# Swapping side chains on a nanobody against ribosomal protein uS17

The surface this nanobody covers is a patch of beta strands and loops, where valines and isoleucines lie alongside charged side chains, many of them lysines. It belongs to uS17, a protein of the small ribosomal subunit of Bacillus subtilis. All structures and binding effects described here come from computation, and none has been measured in a lab.

Target sequence: SERNQRKVYQGRVVSDKMDKTITVVVETYKKHTLYGKRVKYSKKFKAHDENNQAKIGDIVKIMETRPLSATKRFRLVEVVEEAVII

Starting nanobody: EVQLLESGGGEVQPGGSLRLSCAASGFTSPIILESWYRQAPGKQREWVSTISSEGRTAYAESVKGRFTISRDNAKNTLYLQMSSLRAEDTAVYYCATLADDDDDDPDDVVYYWGQGTLVTVKP

The predicted pose of the binder on its target:
């Protein structure tokens, strides 16, 4: 069986300017080798949003998928918390 | 080298207004967006509002219609205009800037944070 699992992340949408594409920032931590402290670490991921459902500021879940482009390897699973757009 | 300096906090009566400022300097990487967060005593830090480099704005439900985020590009300063303040708005307010970080990994991003400015809305 496959040992690899599809990754699921939760993060905030930081860009929704491209059609059917959102950029989501996921916060994580690295262990700091010098002090043993955890250092804040964030990555951005591009995700496919077929229905343009998610908007900047939303909290979303995204899941790893087959590459859709050079940079788009995730898809939107759900909007967990909606932001107010004005 | 990167610096975010908040100001404008203070004590205000319910229903009052304050404008917070965040002066930014030292960025060498592209800025993705700028935000305000707040942290009330004993609570986790809470997102308040975001403005993108293109001027798109978004707000938390709890502040909709009362707070306005804006940016003065000439002064490199982010603002949060707060009105109709309530006791629940009492918190330390932080400005945060999200920017690209690492030369070797184009997906790495970093939040830069200011020191915070205290807003107290009296009961």
């Amino acid at each position: 069986s496959e040992r690899n699992q599809r990754k699921v992340y939760q993060g905030r949408v930081v860009s929704d300017k491209m059609d059917k594409t959102i950029t989501v920032v996921v916060e994580t931590y690295k262990k700091h080798t010098l002090y043993g402290k955890r250092v804040k670490y964030s990555k951005k991921f591009k995700a496919h949003d077929e229905n343009n459902q998610a908007k900047i500021g939303d909290i979303v879940k995204i899941m790893e998928t087959r590459p859709l482009s050079a940079t788009k390897r995730f898809r939107l699973v759900e909007v967990v918390e909606e932001a107010v757009i004005i | 080298e990167v610096q975010l300096l908040e100001s404008g906090g203070g004590e205000v009566q319910p229903g009052g207004s304050l404008r917070l400022s965040c002066a930014a300097s030292g960025f060498t990487s592209p800025i993705i967006l700028e935000s305000w967060y707040r942290q009330a005593p004993g609570k986790q830090r809470e997102w308040v509002s975001t403005i993108s480099s293109e001027g798109r704005t978004a707000y938390a439900e709890s502040v909709k219609g009362r707070f306005t985020i804006s940016r003065d590009n000439a002064k490199n300063t982010l603002y949060l205009q707060m009105s109709s303040l309530r006791a629940e708005d009492t918190a330390v307010y932080y400005c945060a800037t999200l920017a690209d970080d690492d030369d070797d990994d184009p997906d790495d991003v970093v939040y830069y944070w200011g020191q915070g400015t205290l807003v107290t809305v009296k009961p």

Each candidate is compared with the baseline, the best design so far. CDR1, CDR2 and CDR3 are the nanobody's binding loops, and residues are numbered sequentially along each chain, without an antibody numbering scheme.

## Valine 109 to leucine

Q: What happens when CDR3 takes the swap valine 109 to leucine?

A: The candidate scores below the baseline. Val109 nestles against the target's Val25, Ser42, Lys43 and Lys44, and its backbone hydrogen-bonds to that of Ser42. With leucine, the model cannot place the nanobody reliably, perhaps because the longer side chain fits poorly.

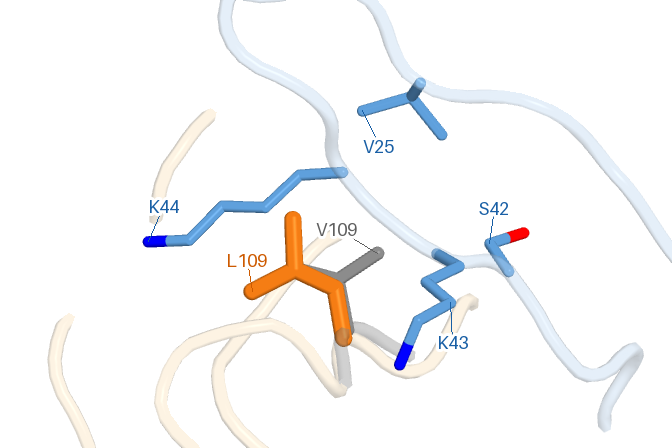
Valine 109 to leucine, with the old side chain in gray, the new one in orange, and target residues Val25, Ser42, Lys43 and Lys44 in blue. The close-ups each come from a single predicted structure, whose polar contacts are dashed; some don't hold up in repeat predictions, and the text doesn't count them.

## Glutamate 54 to tyrosine, alanine 58 to phenylalanine

Q: How does CDR2 respond to glutamate 54 to tyrosine plus alanine 58 to phenylalanine?

A: The pair is predicted to be deleterious. In the baseline, Glu54 forms a salt bridge with target Lys17, and Ala58 rests on target Ile56. The candidate has no dependable structure, so lost charge, added bulk or both could be responsible.

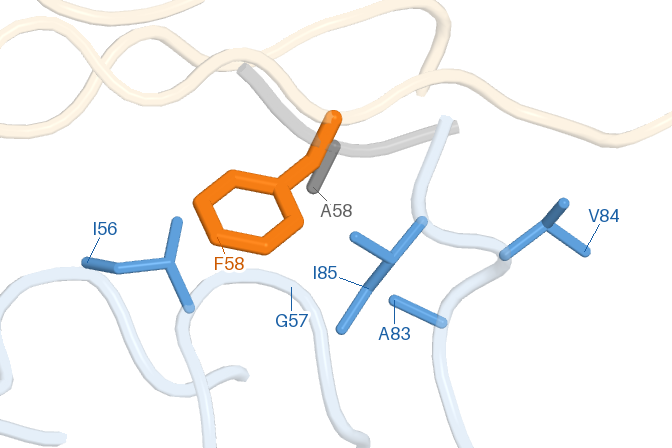
Alanine 58 to phenylalanine, near target Ile56, Val84 and Ile85.

## Tyrosine 111 to glutamine

Q: What does tyrosine 111 to glutamine do in CDR3?

A: By the model, it makes binding less likely. Tyr111 only grazes the target's Val25 and Ser42, and the glutamine version yields no trustworthy complex, so the contacts leave this result unexplained.

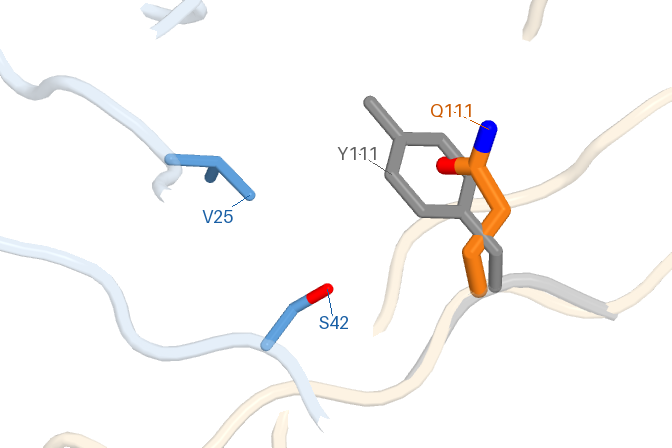
Tyrosine 111 to glutamine, beside target Val25 and Ser42.

## Aspartate 108 to glutamate, tyrosine 111 to methionine

Q: How do aspartate 108 to glutamate and tyrosine 111 to methionine fare together in CDR3?

A: They are predicted to be neutral, and the baseline stays. Asp108 has a salt bridge to target Lys43 and a hydrogen bond to target Tyr41. Glu108 gives up both, but still leans on Tyr41 and pairs with target Lys30, which may compensate. Met111 makes no lasting contact.

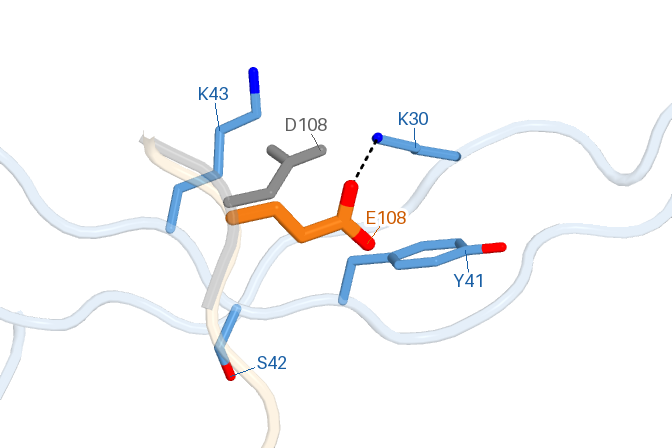
Aspartate 108 to glutamate, with target Lys30, Tyr41 and Lys43.

## Threonine 57 to alanine

Q: What follows from threonine 57 to alanine in CDR2?

A: This candidate scores above the baseline and replaces it. Both side chains merely brush the target's Val84, Ile85 and Ile86, so the contacts offer no clear reason for the gain.

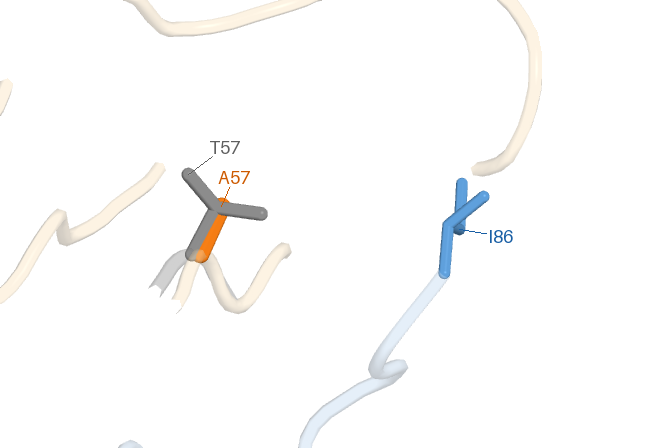
Threonine 57 to alanine, next to target Ile86.

## Tyrosine 59 to methionine

Q: With Ala57 in place, what does tyrosine 59 to methionine do in CDR2?

A: The swap is predicted to be beneficial and is carried forward. Met59 keeps tyrosine's backbone hydrogen bond to target Val84 and its contact with Ile86, and adds packing against Val84. Nearby, the binder's Glu61 now touches Val84, while its Ala57 gains packing and a backbone hydrogen bond with Ile86. Flexible methionine may let this stretch lie closer to the target's hydrophobic tail.

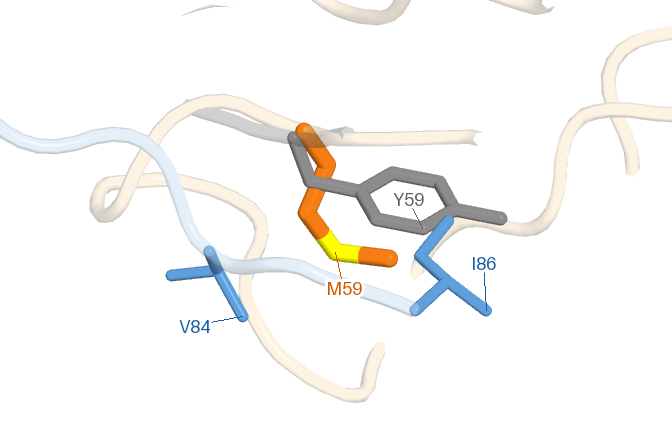
Tyrosine 59 to methionine, with target Val84 and Ile86.

## Aspartates 107 and 108 to isoleucine

Q: What if CDR3 takes both aspartate 107 to isoleucine and aspartate 108 to isoleucine?

A: The result scores below the baseline. Both isoleucines lie against target Lys43, and position 107 keeps its backbone bond to target Lys44. However, Asp108's salt bridges to target Lys30 and Lys43 vanish, along with its hydrogen bond to Tyr41. The binder's Asp105 also loses Lys43. Nonpolar contact seems a poor substitute for charge pairing here.

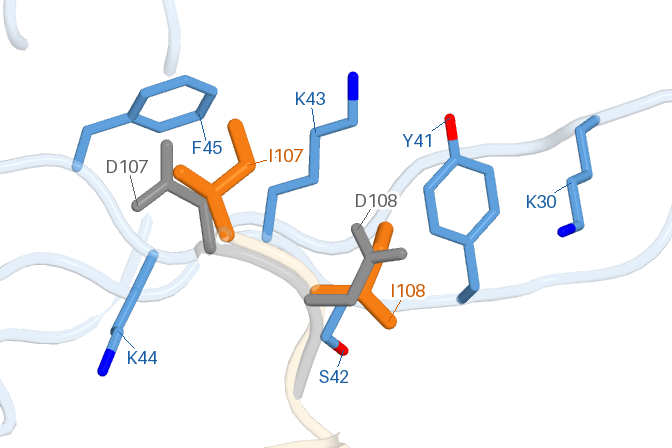
Aspartates 107 and 108 to isoleucine, among target Lys30, Tyr41, Lys43 and Lys44.

## Isoleucine 32 to tyrosine

Q: How does isoleucine 32 to tyrosine play out in CDR1?

A: The model finds this candidate far less likely to bind. Ile32 sits against target Val14, whereas tyrosine leaves the nanobody without a convincing placement. A large ring with a polar tip may not fit that hydrophobic spot.

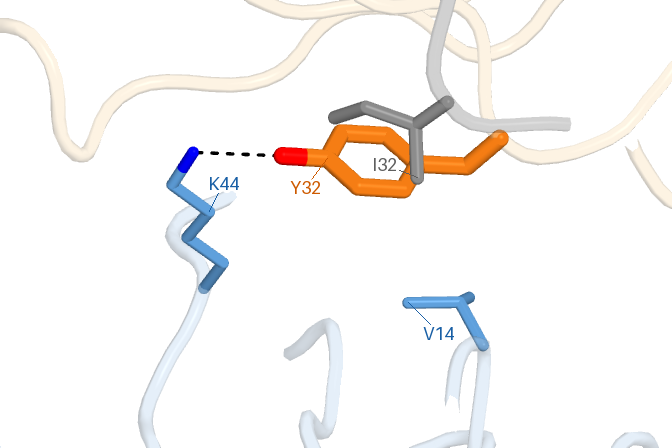
Isoleucine 32 to tyrosine, with target Val14 and Lys44.

## Valine 109 to asparagine

Q: What comes of valine 109 to asparagine in CDR3?

A: It is predicted to be strongly deleterious. No reliable complex emerges. Asparagine is close to valine in size but polar, and probably cannot reproduce its packing against target Val25 and the strand from Ser42 to Lys44.

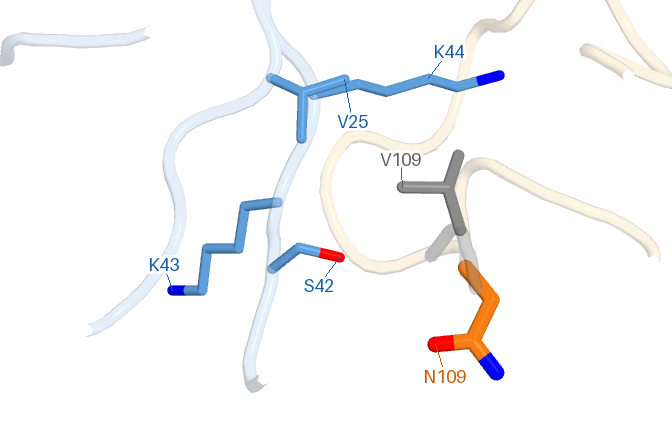
Valine 109 to asparagine, with target Val25, Ser42, Lys43 and Lys44.

## Aspartate 107 to glutamate

Q: What is the effect of aspartate 107 to glutamate in CDR3?

A: The candidate scores about level with the baseline and is not adopted. Glu107 retains the backbone bond to target Lys44, and its longer side chain reaches target Phe45 and forms a salt bridge with Arg73. Extra contacts do not guarantee a better prediction.

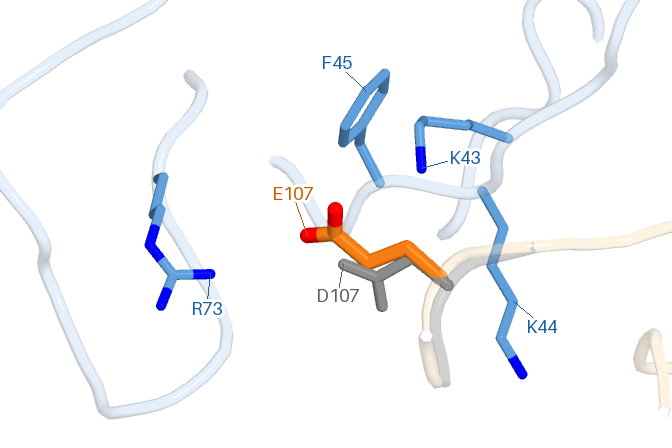
Aspartate 107 to glutamate, with target Lys44, Phe45 and Arg73.

## Leucine 33 to threonine, aspartate 107 to glutamate

Q: What if leucine 33 to threonine in CDR1 accompanies aspartate 107 to glutamate?

A: The pair is predicted to be beneficial, and both swaps enter the baseline. Thr33 touches target Val14 as leucine does, Glu107 again reaches target Phe45 and Arg73, and the binder's Arg56 gains contact with target Ile56. Since Glu107 alone is neutral, the smaller Thr33 appears to matter, either by itself or in combination with it.

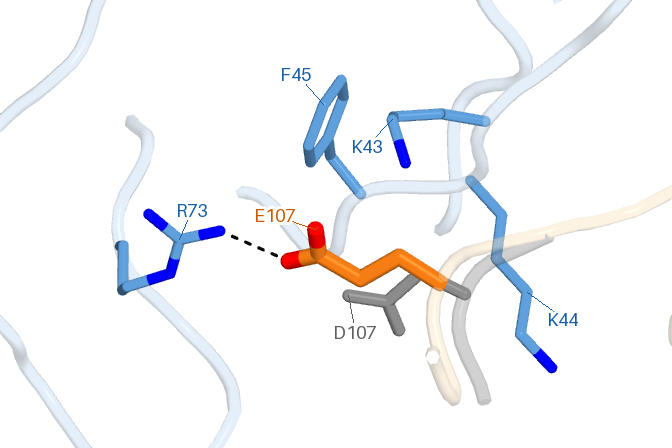
Aspartate 107 to glutamate, beside target Lys43, Lys44, Phe45 and Arg73.

## Serine 52 to isoleucine, tyrosine 111 to histidine

Q: How does serine 52 to isoleucine in CDR2 combine with tyrosine 111 to histidine in CDR3?

A: Binding becomes less likely, by the model. Ser52 only skims target Val14 and Ile56, while Ile52 presses on Ile56 and Ile85. His111, like tyrosine, hardly meets the target. Meanwhile, the binder's Arg56 loses target Asp16 and Ile56, and its Glu54 stops packing against Lys17. Ile52 may crowd its neighbors, though neither swap is tested alone.

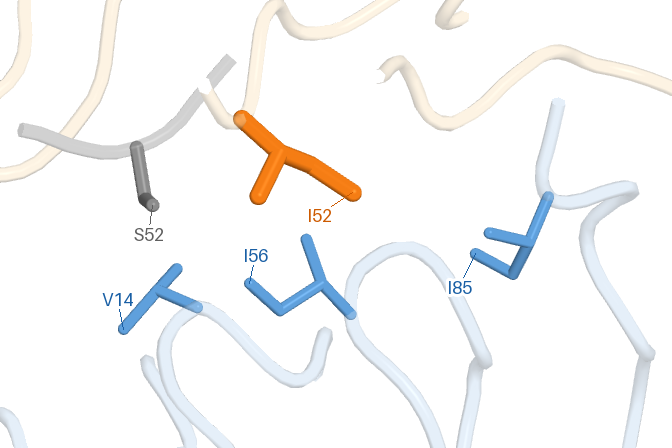
Serine 52 to isoleucine, with target Val14, Ile56 and Ile85.

## Arginine 56 to tryptophan

Q: Where does arginine 56 to tryptophan, in CDR2, leave the design?

A: It scores far below the baseline. Arg56 pairs with target Asp16 and lies against the target's Ile56, whereas tryptophan rests on target Lys17 instead. Losing the salt bridge is a plausible part of the cost.

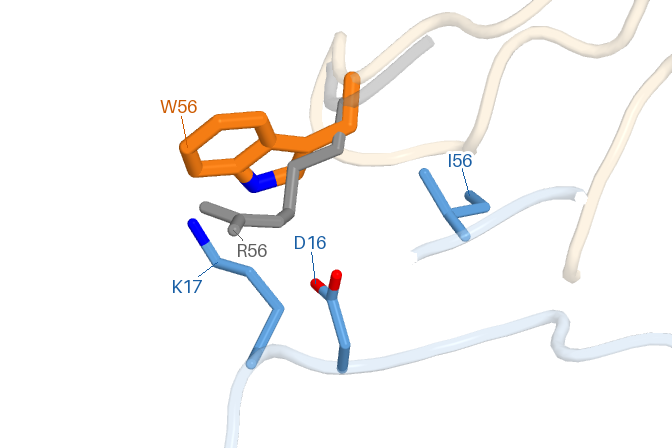
Arginine 56 to tryptophan, with target Asp16, Lys17 and Ile56.

## Proline 106 to tryptophan

Q: What about proline 106 to tryptophan in CDR3?

A: The swap is predicted to be neutral, so proline stays. Pro106 scarcely reaches target Lys44. Tryptophan lies against target Lys44 and Lys46, and the binder's Glu107 picks up contact with Lys43. There seems to be room for bulk here, but little reward.

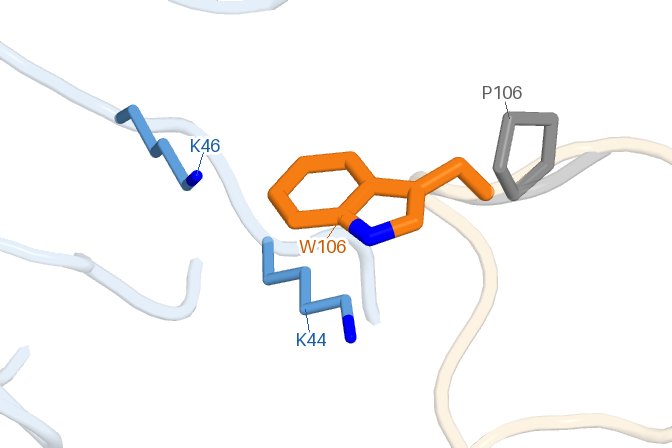
Proline 106 to tryptophan, beside target Lys44 and Lys46.

## Leucine 98 to isoleucine

Q: How does leucine 98 to isoleucine fare in CDR3?

A: The model rates binding about equally likely, and the baseline holds. Leu98 spans target Val14 and Val25, while Ile98 keeps only Val25. The binder's Tyr111 settles onto target Val25 and Ser42, possibly offsetting the loss.

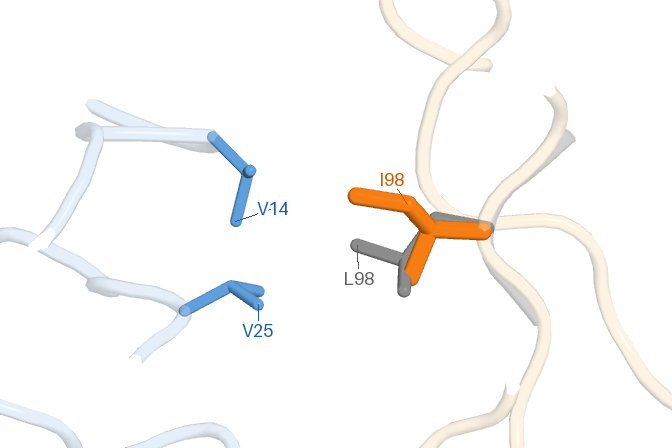
Leucine 98 to isoleucine, with target Val14 and Val25.

## Valine 109 to leucine on the current baseline

Q: What does valine 109 to leucine do in CDR3 now that the baseline has changed?

A: It is predicted to be strongly deleterious. Leu109 keeps the backbone bond to target Ser42 and contact with Ser42 and Lys44, but loses Val25 and Lys43. The binder's Leu98 also parts from target Val14, and its Glu107 from Phe45 and Arg73, suggesting that the larger side chain displaces the loop.

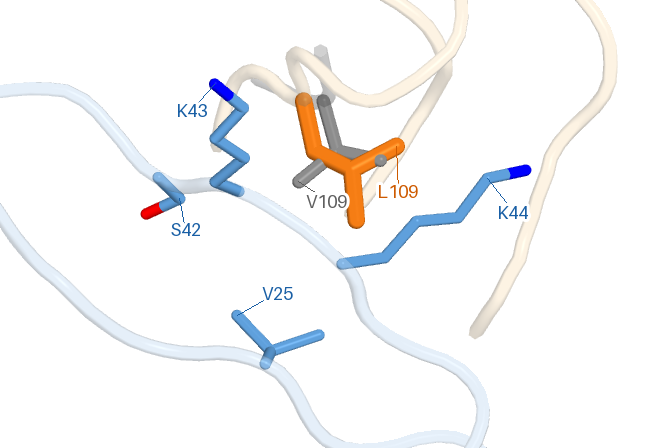
Valine 109 to leucine, among target Val25, Ser42, Lys43 and Lys44.

## What this target wants from a binder

The best design combines leucine 33 to threonine, threonine 57 to alanine, tyrosine 59 to methionine and aspartate 107 to glutamate. It scores far above the start, and its interface is predicted with moderate confidence.

Final nanobody: EVQLLESGGGEVQPGGSLRLSCAASGFTSPIITESWYRQAPGKQREWVSTISSEGRAAMAESVKGRFTISRDNAKNTLYLQMSSLRAEDTAVYYCATLADDDDDDPEDVVYYWGQGTLVTVKP

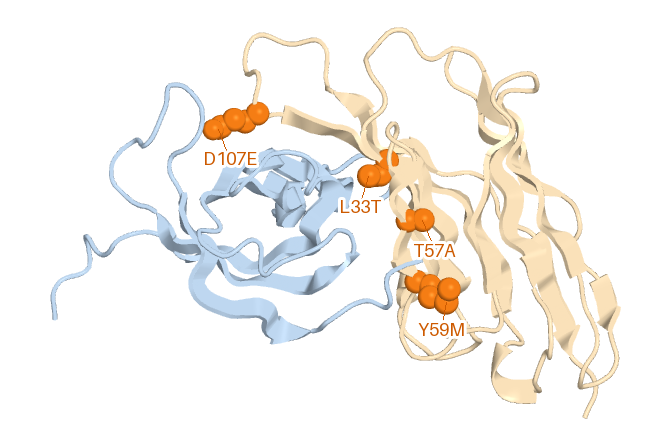
The whole final complex, with the target in pale blue, the binder in pale orange and side chains that differ from the start as orange spheres.

The predictions favor compact side chains over the target's Val14 and Val25, supplied by the binder's Ile32, Thr33, Leu98 and Val109. Along the target's tail, they favor small Ala57 and flexible Met59, whose backbones bond to Ile86 and Val84. Framework Trp47 also covers target Arg12, Gly57 and Ala83, although no candidate tests it.

Around this packing, the predictions favor complementary charges. The binder's Arg56 and Glu54 meet target Asp16 and Lys17, while acidic CDR3 residues at 100, 105, 107 and 108 meet target Lys43, Lys44 and Arg73.

By the model, the clearest things to avoid are leucine or asparagine at binder position 109, tyrosine at 32 and tryptophan at 56. Glutamine at 111 is also disfavored, as is trading the acids at both 107 and 108 for isoleucine.